The target is a nucleotidyl transferase of the AbiEii/AbiGii toxin family, from Actinomycetes.

Target sequence: MQAAEKLHAYSRTYEGGRVSSRAKDLVDLALIAHLFTLDADQLRRAIEDEFAARATHKKPQHLPPSPEQWREPFGQLAAAVGLDRDLDVGRGAAAAMFDPILKHQIQAGTWSPETQQWTNITTS

Starting antibody Fv, with heavy (HC) and light (LC) chains each numbered sequentially: VH: EVHLQQSGPELVKPGASVKMSCKTSGYNFTLHNIHWMKQSHGKSLEWIGGIYPGSGRATYNQKFKVRATLTVGRSSSTAYMDLRSLTSEDSAVYYCVRVKELLRTYSAVWGAGTTVTVSS VL: DIVLTQSPGSLTVSLGQRATISCRASESVTFGRFSFMHWYQQKPGQSPKLLIYRGSNLSFGIPARFNGSGSGTDFALTINPVEADDVATYFCQQSLKTPLTFGGGTKLEIK

Modelled complex:
């Protein structure tokens, strides 16, 4: 699942001057949050599988913070694809999707890109 | 049905402070910026600043930076603006605006405004 | 700061005619394929209402007789045909750079 791959890439600690690559990863996560309907159980399993298969770093317990130095490159990349240029808005959209999964706050549900919220699935 | 409910009119003396509110409903308050705009009678609009409610991070127009403070109450889904050291030049209507920018759409929802009158 | 200059300051037209309002920015507000220029309508005693976003896109519920055009530094709002309900002041606004800035406004009147 591309969402899990993008989270893995975003959460990796980069060495050297890769700030624009890191800002692009956040743009990709924000795009996913705006474009795709996702199942909570499927996303959780894909994240667990991705971090197990590519064990370059530990699965985070929340979306890692976005350093201030990303603000300008994020704004340029976000503007190019029509997203809000505010780094906080972009991170907030991605965190709204990932954090409930990473913090184990939701077991089942569907991510709505239209409302930017998880909805619980009824047990019926 | 995004709605922004602004606090009522204020009549204050020079040198005073005013704190106005903008209660939001119909969307996830923490995910989208709230901007504040000033409009003096018969004039255009000036941007005072914006705030991201998810973190409380605010950005200000340099013109207002010293006297304006933007805050949020997340549990009440309410944005606030505190404007200090008022003069007659601060007599205006103050608007809050929720901006939501998506790939193919842009949405700006305005409150009805809070009228501030500064009189001696 | 990006300065927006609107012309004319006021405009009087007959019902059914075309009205054109221009907005010139002191520097480009186009980045990539997107223009960060928006148009608002404001009637007396009311808050501004978004008409056009990103240069040329109609906001929800806005009639097709409103049309936005332009790119870079030069933008226009066209109202065709003008109806009685269009009596208002119109503002352009850019969102590319902070501080966000507005044009001085154009008051539309009907003969």
């Amino acid at each position: 699942m591309q969402a899990a791959e993008k989270l893995h890439a975003y959460s990796r600690t980069y060495e050297g001057g890769r700030v624009s690559s890191r800002a692009k990863d956040l743009v990709d996560l924000a795009l996913i949050a705006h474009l795709f309907t996702l199942d909570a159980d499927q996303l959780r399993r894909a994240i667990e599988d991705e971090f197990a298969a590519r064990a370059t770093h530990k699965k985070p317990q929340h979306l890692p913070p976005s350093p201030e130095q990303w603000r300008e490159p994020f704004g340029q990349l976000a503007a190019a694809v029509g997203l809000d240029r505010d780094l906080d808005v972009g991170r907030g959209a991605a965190a709204a999707m990932f954090d409930p999964i990473l913090k184990h706050q939701i077991q089942a549900g569907t991510w709505s890109p239209e409302t930017q919220q998880w909805t619980n699935i009824t047990t019926s | 049905e995004v709605h922004l409910q602004q606090s009522g009119p204020e009549l204050v003396k020079p040198g005073a402070s005013v704190k106005m509110s903008c209660k939001t409903s119909g969307y996830n308050f923490t995910l989208h910026n709230i901007h504040w705009m000033k409009q003096s009678h018969g004039k255009s609009l000036e941007w005072i600043g914006g705030i991201y409610p998810g973190s409380g991070r605010a950005t200000y127009n340099q013109k207002f930076k010293v006297r304006a403070t933007l805050t949020v109450g997340r549990s009440s889904s309410t944005a606030y603006m505190d404007l200090r050291s008022l003069t007659s030049e601060d007599s205006a209507v103050y608007y809050c605006v929720r901006v939501k920018e998506l790939l193919r759409t842009y949405s700006a929802v305005w409150g009805a405004g809070t009228t501030v009158t500064v009189s001696s | 700061d990006i300065v927006l200059t609107q012309s004319p300051g006021s405009l009087t037209v007959s019902l059914g005619q075309r009205a054109t309002i221009s907005c010139r920015a002191s520097e480009s507000v186009t980045f990539g394929r997107f223009s960060f220029m928006h148009w608002y309508q404001q009637k007396p005693g009311q808050s501004p209402k978004l008409l056009i976003y990103r240069g040329s896109n109609l906001s929800f519920g806005i009639p097709a007789r409103f049309n936005g055009s332009g790119s870079g530094t030069d933008f226009a709002l066209t109202i065709n045909p003008v109806e009685a309900d269009d009596v208002a002041t119109y503002f352009c606004q850019q969102s590319l750079k902070t501080p966000l800035t507005f044009g001085g406004g154009t008051k539309l009147e009907i003969k």

Every structure and effect described here comes from a structure prediction model, and no binding has been measured.

Problem: What does adding a hydroxyl in CDR-L1 do, through the substitution LC F36Y?

Solution: The predicted effect is strongly positive, and this variant becomes the current lead. Phenylalanine rests against target A79 and R85, while tyrosine keeps only R85. The hydroxyl makes the ring capable of hydrogen bonding, but these contacts do not explain the gain.

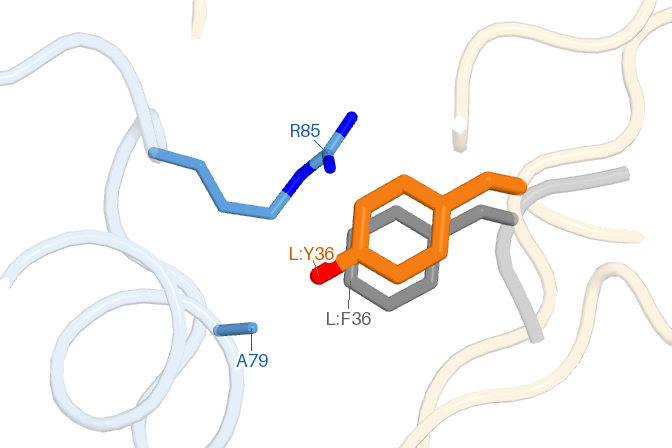
LC F36Y beside target A79 and R85, with the old side chain gray, the new one orange and target residues blue. In every panel, a dashed line is a polar contact in that particular model; only those that persist from model to model count as bonds in the text.

Problem: What if that ring gives way to a flexible chain, LC Y36M?

Solution: The predicted effect is strongly negative, so tyrosine stays. Methionine still meets target R85, while nearby LC F34 loses target V81. A flat ring may support the arginine and the surrounding loop better.

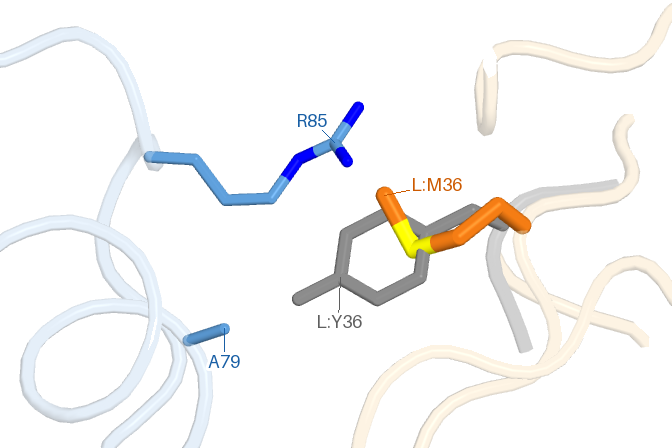
LC Y36M with target A79 and R85.

Problem: How does an acid fare in CDR-H2, with HC S55D?

Solution: It has a large negative predicted effect and is dropped. Serine only grazes target D88, and aspartate puts a like charge beside it, making repulsion the likely cause.

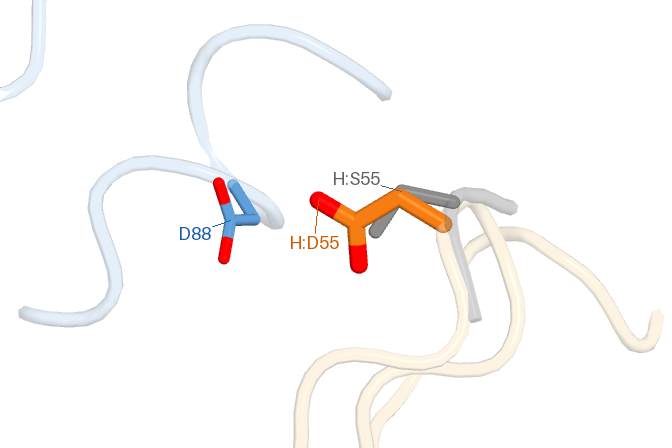
HC S55D next to target D88.

Problem: What follows from trading a CDR-L1 ring for a branched chain, LC F31I?

Solution: The predicted effect is neutral, and the current lead stands. Packing shifts from target Q76 and A79 to A79 and A80, and LC S95 loses its backbone hydrogen bond to target R85. This ring appears dispensable.

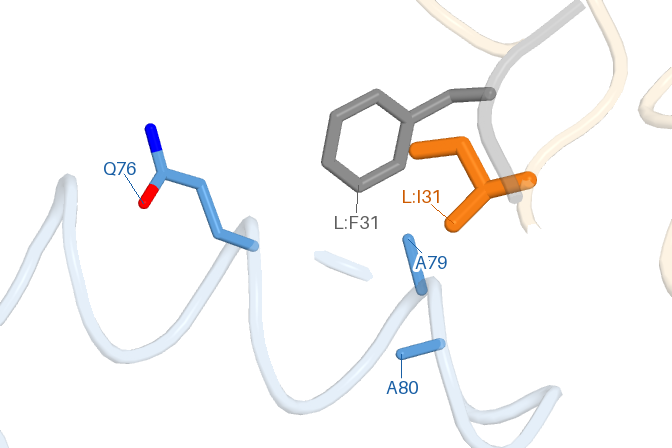
LC F31I with target Q76, A79 and A80.

Problem: What does a larger side chain do in CDR-H1, with HC L31Y?

Solution: Leucine is retained, because the predicted effect is strongly negative. Both residues lie against A96 on a target helix. The ring may fit less comfortably, though the contacts reveal no clear cause.

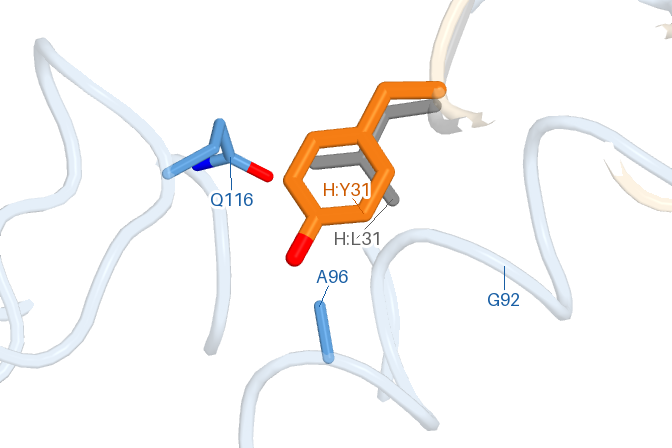
HC L31Y with target G92, A96 and Q116.

Problem: How do HC R57E in CDR-H2, HC L103M in CDR-H3 and LC F31L act together?

Solution: Their predicted effect is negative, and none is kept. HC R57 forms a salt bridge with target E68 despite lying against target R71; glutamate gives this up and touches target D88. HC M103 keeps target L31, L35 and L83 but loses G82, while LC L31 keeps target Q76 and A79 and adds A80. The charge reversal is a plausible cause, but this variant does not isolate it.

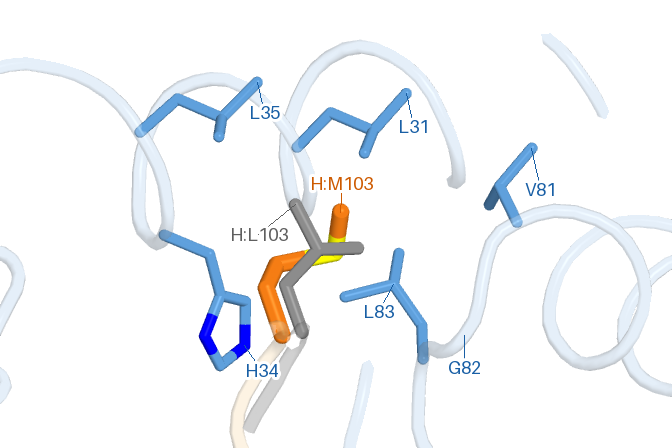
HC L103M among target L31, H34, L35, V81, G82 and L83.

Problem: What happens with a small hydrophobic residue in CDR-H2, HC S55V?

Solution: The prediction is essentially unchanged, and serine stays. Valine likewise only brushes target D88, which suggests that aspartate's penalty comes from charge more than size.

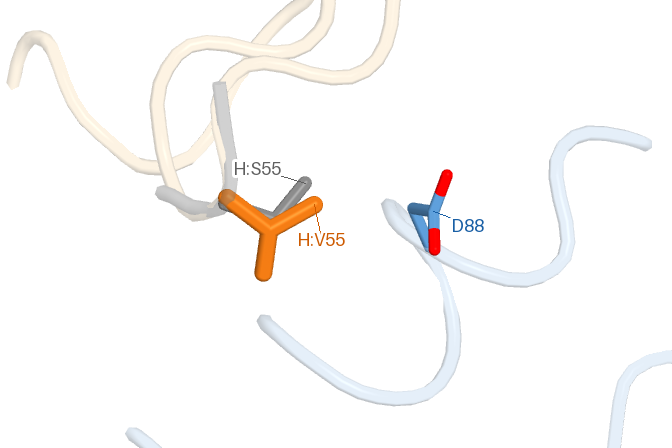
HC S55V near target D88.

Problem: What does reversing a charge in CDR-H3 do, with HC E101R?

Solution: The predicted effect is negative, so the current lead holds. Arginine replaces a like-charge contact with target D84 by a salt bridge, but LC S95 loses its backbone hydrogen bond to target R85. A favorable local pairing may be outweighed by adjustments elsewhere.

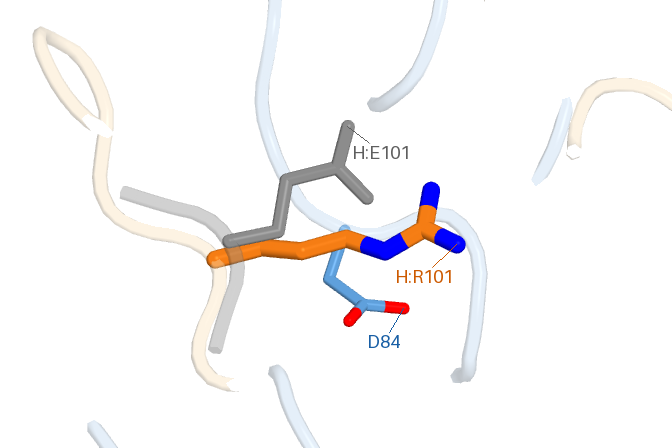
HC E101R beside target D84.

Problem: What comes of combining HC Y52V in CDR-H2 with HC E101S and HC L102F in CDR-H3?

Solution: The set is rejected on a strongly negative predicted effect. In the current lead, HC Y52 covers target D88 and V89, HC E101 meets target D84, and HC L102 touches target Q116. The variant cannot be placed reliably on the target, so its contacts are unknown and no single substitution can be blamed.

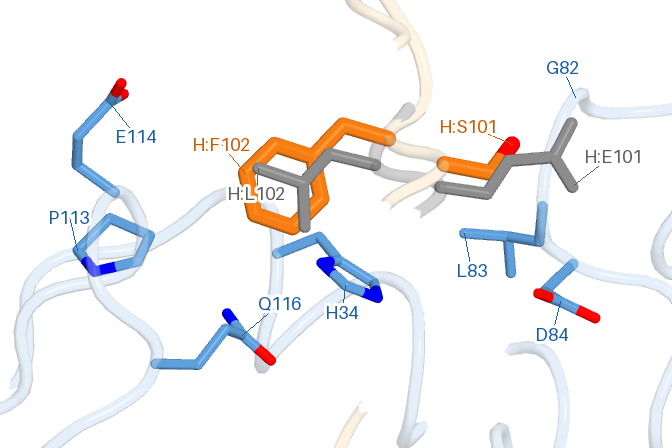
HC L102F and HC E101S with target residues including H34, D84 and Q116.

Problem: How does lysine behave in CDR-H3, as HC E101K?

Solution: Its predicted effect is strongly negative, and glutamate remains. Lysine leaves target D84 to pair with D86 and touch V89. The hydrogen bonds from HC N33 to target D86 and from LC S95 to target R85 both disappear, so the new salt bridge seems to come at the expense of existing interactions.

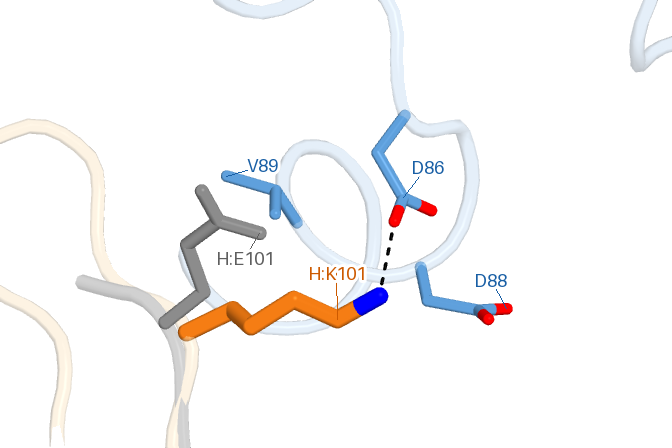
HC E101K with target D86, D88 and V89, the old binder laid onto the new pose.

Problem: Suppose HC E101K comes with HC R57E and, in CDR-L1, LC F34L?

Solution: The predicted effect is negative, and the variant is set aside. The antibody sits differently, with HC K101 leaving target D84 for salt bridges to D86 and D88. HC E57 reaches target P67 and the backbone of E68 in place of the old salt bridge, and LC L34 meets target D84 instead of V81 and G82. In this altered pose, the individual effects cannot be separated.

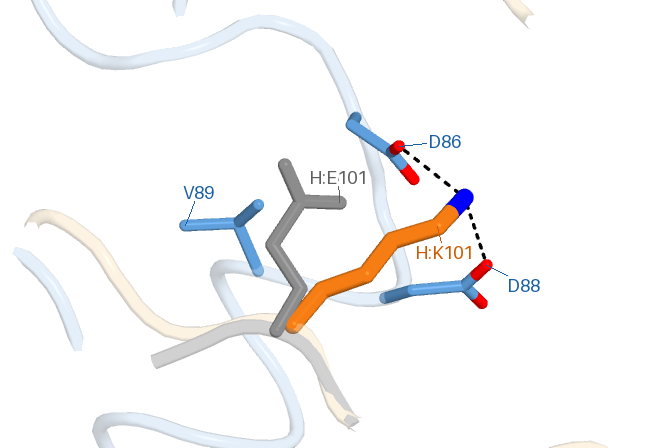
HC E101K near target D86, D88 and V89, with the old binder superimposed on the new pose.

Problem: What does a shorter polar residue do in CDR-H1, with HC N28S?

Solution: The predicted effect is neutral, leaving the current lead in place. Asparagine hardly reaches target Q117, whereas serine hydrogen bonds to it. Such a bond may do little more than replace one with water.

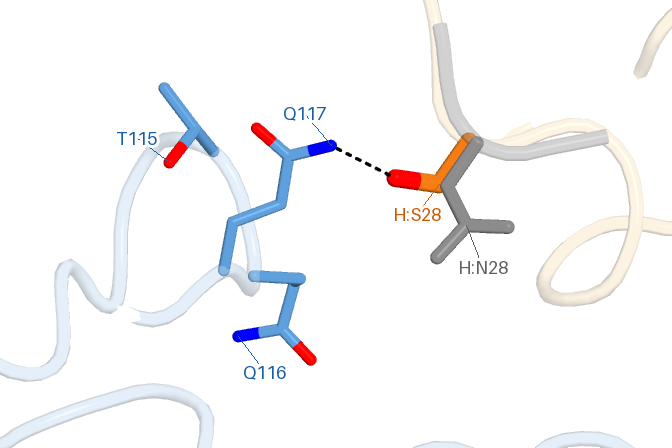
HC N28S with target T115, Q116 and Q117.

Problem: What about more bulk in CDR-H2, with HC S55L?

Solution: There is no appreciable predicted effect, and serine is kept. Leucine makes fuller contact with target D88, which HC R57 now touches too. The position seems to tolerate uncharged side chains without rewarding extra packing.

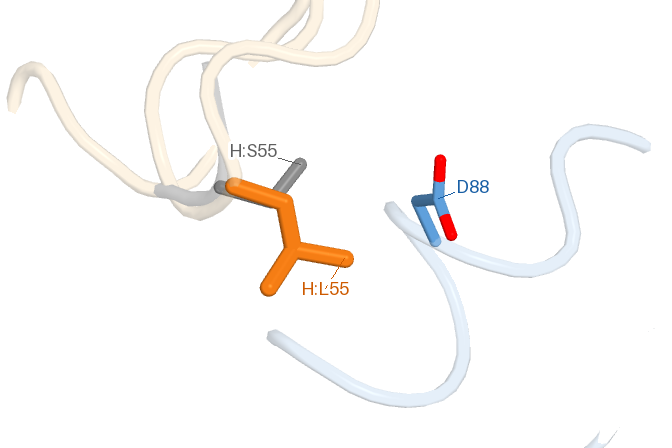
HC S55L beside target D88.

Problem: What happens when proline enters CDR-H3, as HC L103P?

Solution: A positive predicted effect makes this variant the current lead. Leucine lies against target L31, L35, G82 and L83; proline keeps L31 and L83 and trades the others for V81. HC L31 also gains target Q116, and HC L102 gains target H34, although that contact appears in poorer variants too. Proline may hold the loop in a shape suited to this hydrophobic patch.

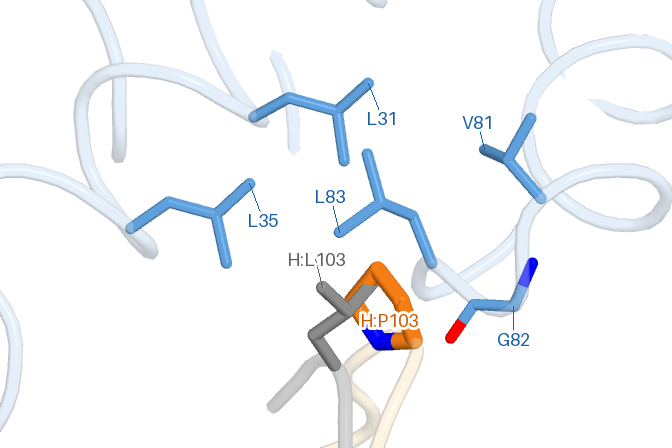
HC L103P among target L31, L35, V81, G82 and L83.

Problem: What does HC R57E do on its own?

Solution: The predicted effect is strongly negative, so arginine stays. The salt bridge to target E68 and the packing against R71 vanish, leaving glutamate in faint contact with target D88. Although target R71 might seem to invite an acid, the nearby acidic residues apparently matter more.

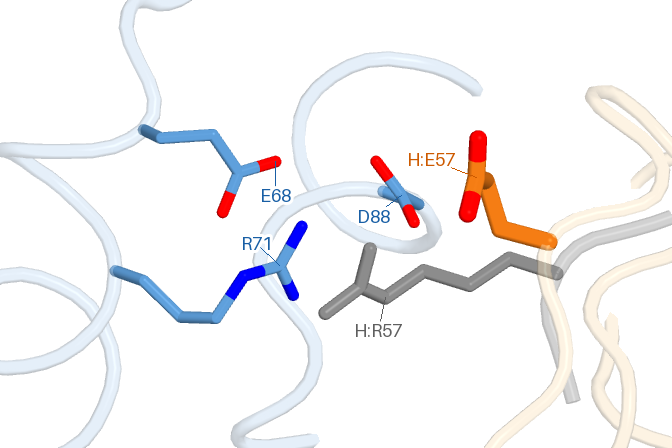
HC R57E with target E68, R71 and D88.

Problem: How do HC N28T, HC E101Y and LC F31A fare as a group?

Solution: Together they have a positive predicted effect, and all enter the current lead. HC T28 turns a glancing contact with target Q117 into a hydrogen bond. HC Y101 keeps target L83 and D84 without glutamate's like charge, and LC A31 retains target A79 while releasing Q76 and A80. Relief of repulsion is a reasonable explanation, but the credit belongs to the group.

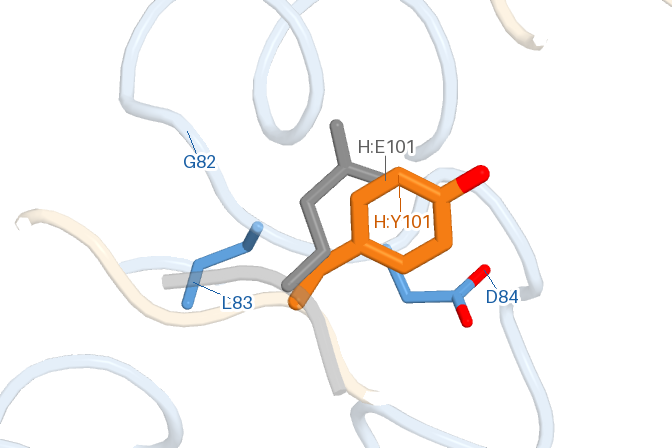
HC E101Y with target G82, L83 and D84.

Problem: What results from HC N33Y in CDR-H1, together with HC Y52D and LC F34L?

Solution: The predicted effect is strongly negative, and none is adopted. Beforehand, HC N33 hydrogen bonds to target D86, HC Y52 rests on target D88 and V89, and LC F34 spans target A80 to G82. No dependable pose emerges for the variant. Crowding at target D86 and repulsion near D88 are possible, but neither can be confirmed.

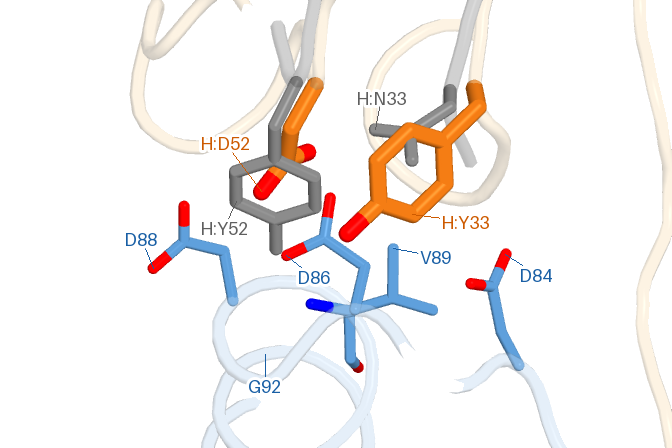
HC Y52D and HC N33Y laid onto the earlier design's pose, with target D84, D86, D88, V89 and G92.

The best design overall carries LC F36Y, HC L103P, HC N28T, HC E101Y and LC F31A. Its predicted improvement over the start is large, and its interface is modelled with confidence.

Final design: VH: EVHLQQSGPELVKPGASVKMSCKTSGYTFTLHNIHWMKQSHGKSLEWIGGIYPGSGRATYNQKFKVRATLTVGRSSSTAYMDLRSLTSEDSAVYYCVRVKYLPRTYSAVWGAGTTVTVSS VL: DIVLTQSPGSLTVSLGQRATISCRASESVTAGRFSYMHWYQQKPGQSPKLLIYRGSNLSFGIPARFNGSGSGTDFALTINPVEADDVATYFCQQSLKTPLTFGGGTKLEIK

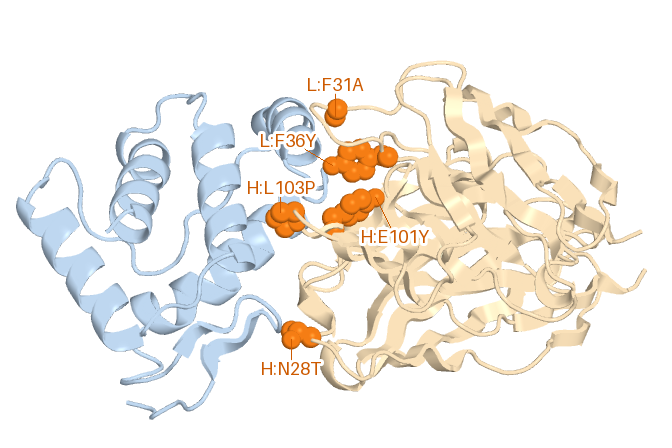
The whole final complex, with the target pale blue, the binder pale orange and side chains that differ from the start as orange spheres.

The predictions favor a binder that follows the target from A79 to V89 with aromatic rings and hydrogen bonds. The clearest preference is tyrosine at LC 36, which in the final model bonds to the backbone of target A79. LC F34 and HC Y52 supply packing, and HC N33 bonds to target D86, though none is tested alone. LC R54 and LC L96 add hydrogen bonds at target G82 and R85. Proline is favored at HC 103, against target L35 and L83, and leucine over tyrosine at HC 31.

Charge calls for care. Arginine is favored over glutamate at HC 57, even though the final model lacks its salt bridge. At HC 101, uncharged tyrosine is part of the best combination, whereas arginine and lysine fare worse than glutamate despite forming salt bridges. HC 28 accepts small polar residues, LC 31 smaller nonpolar ones, and HC 55 serine, valine or leucine. The predictions argue against placing acids near target D88, removing the ring at LC 36, or gaining a salt bridge at the cost of the hydrogen bonds around target R85 and D86.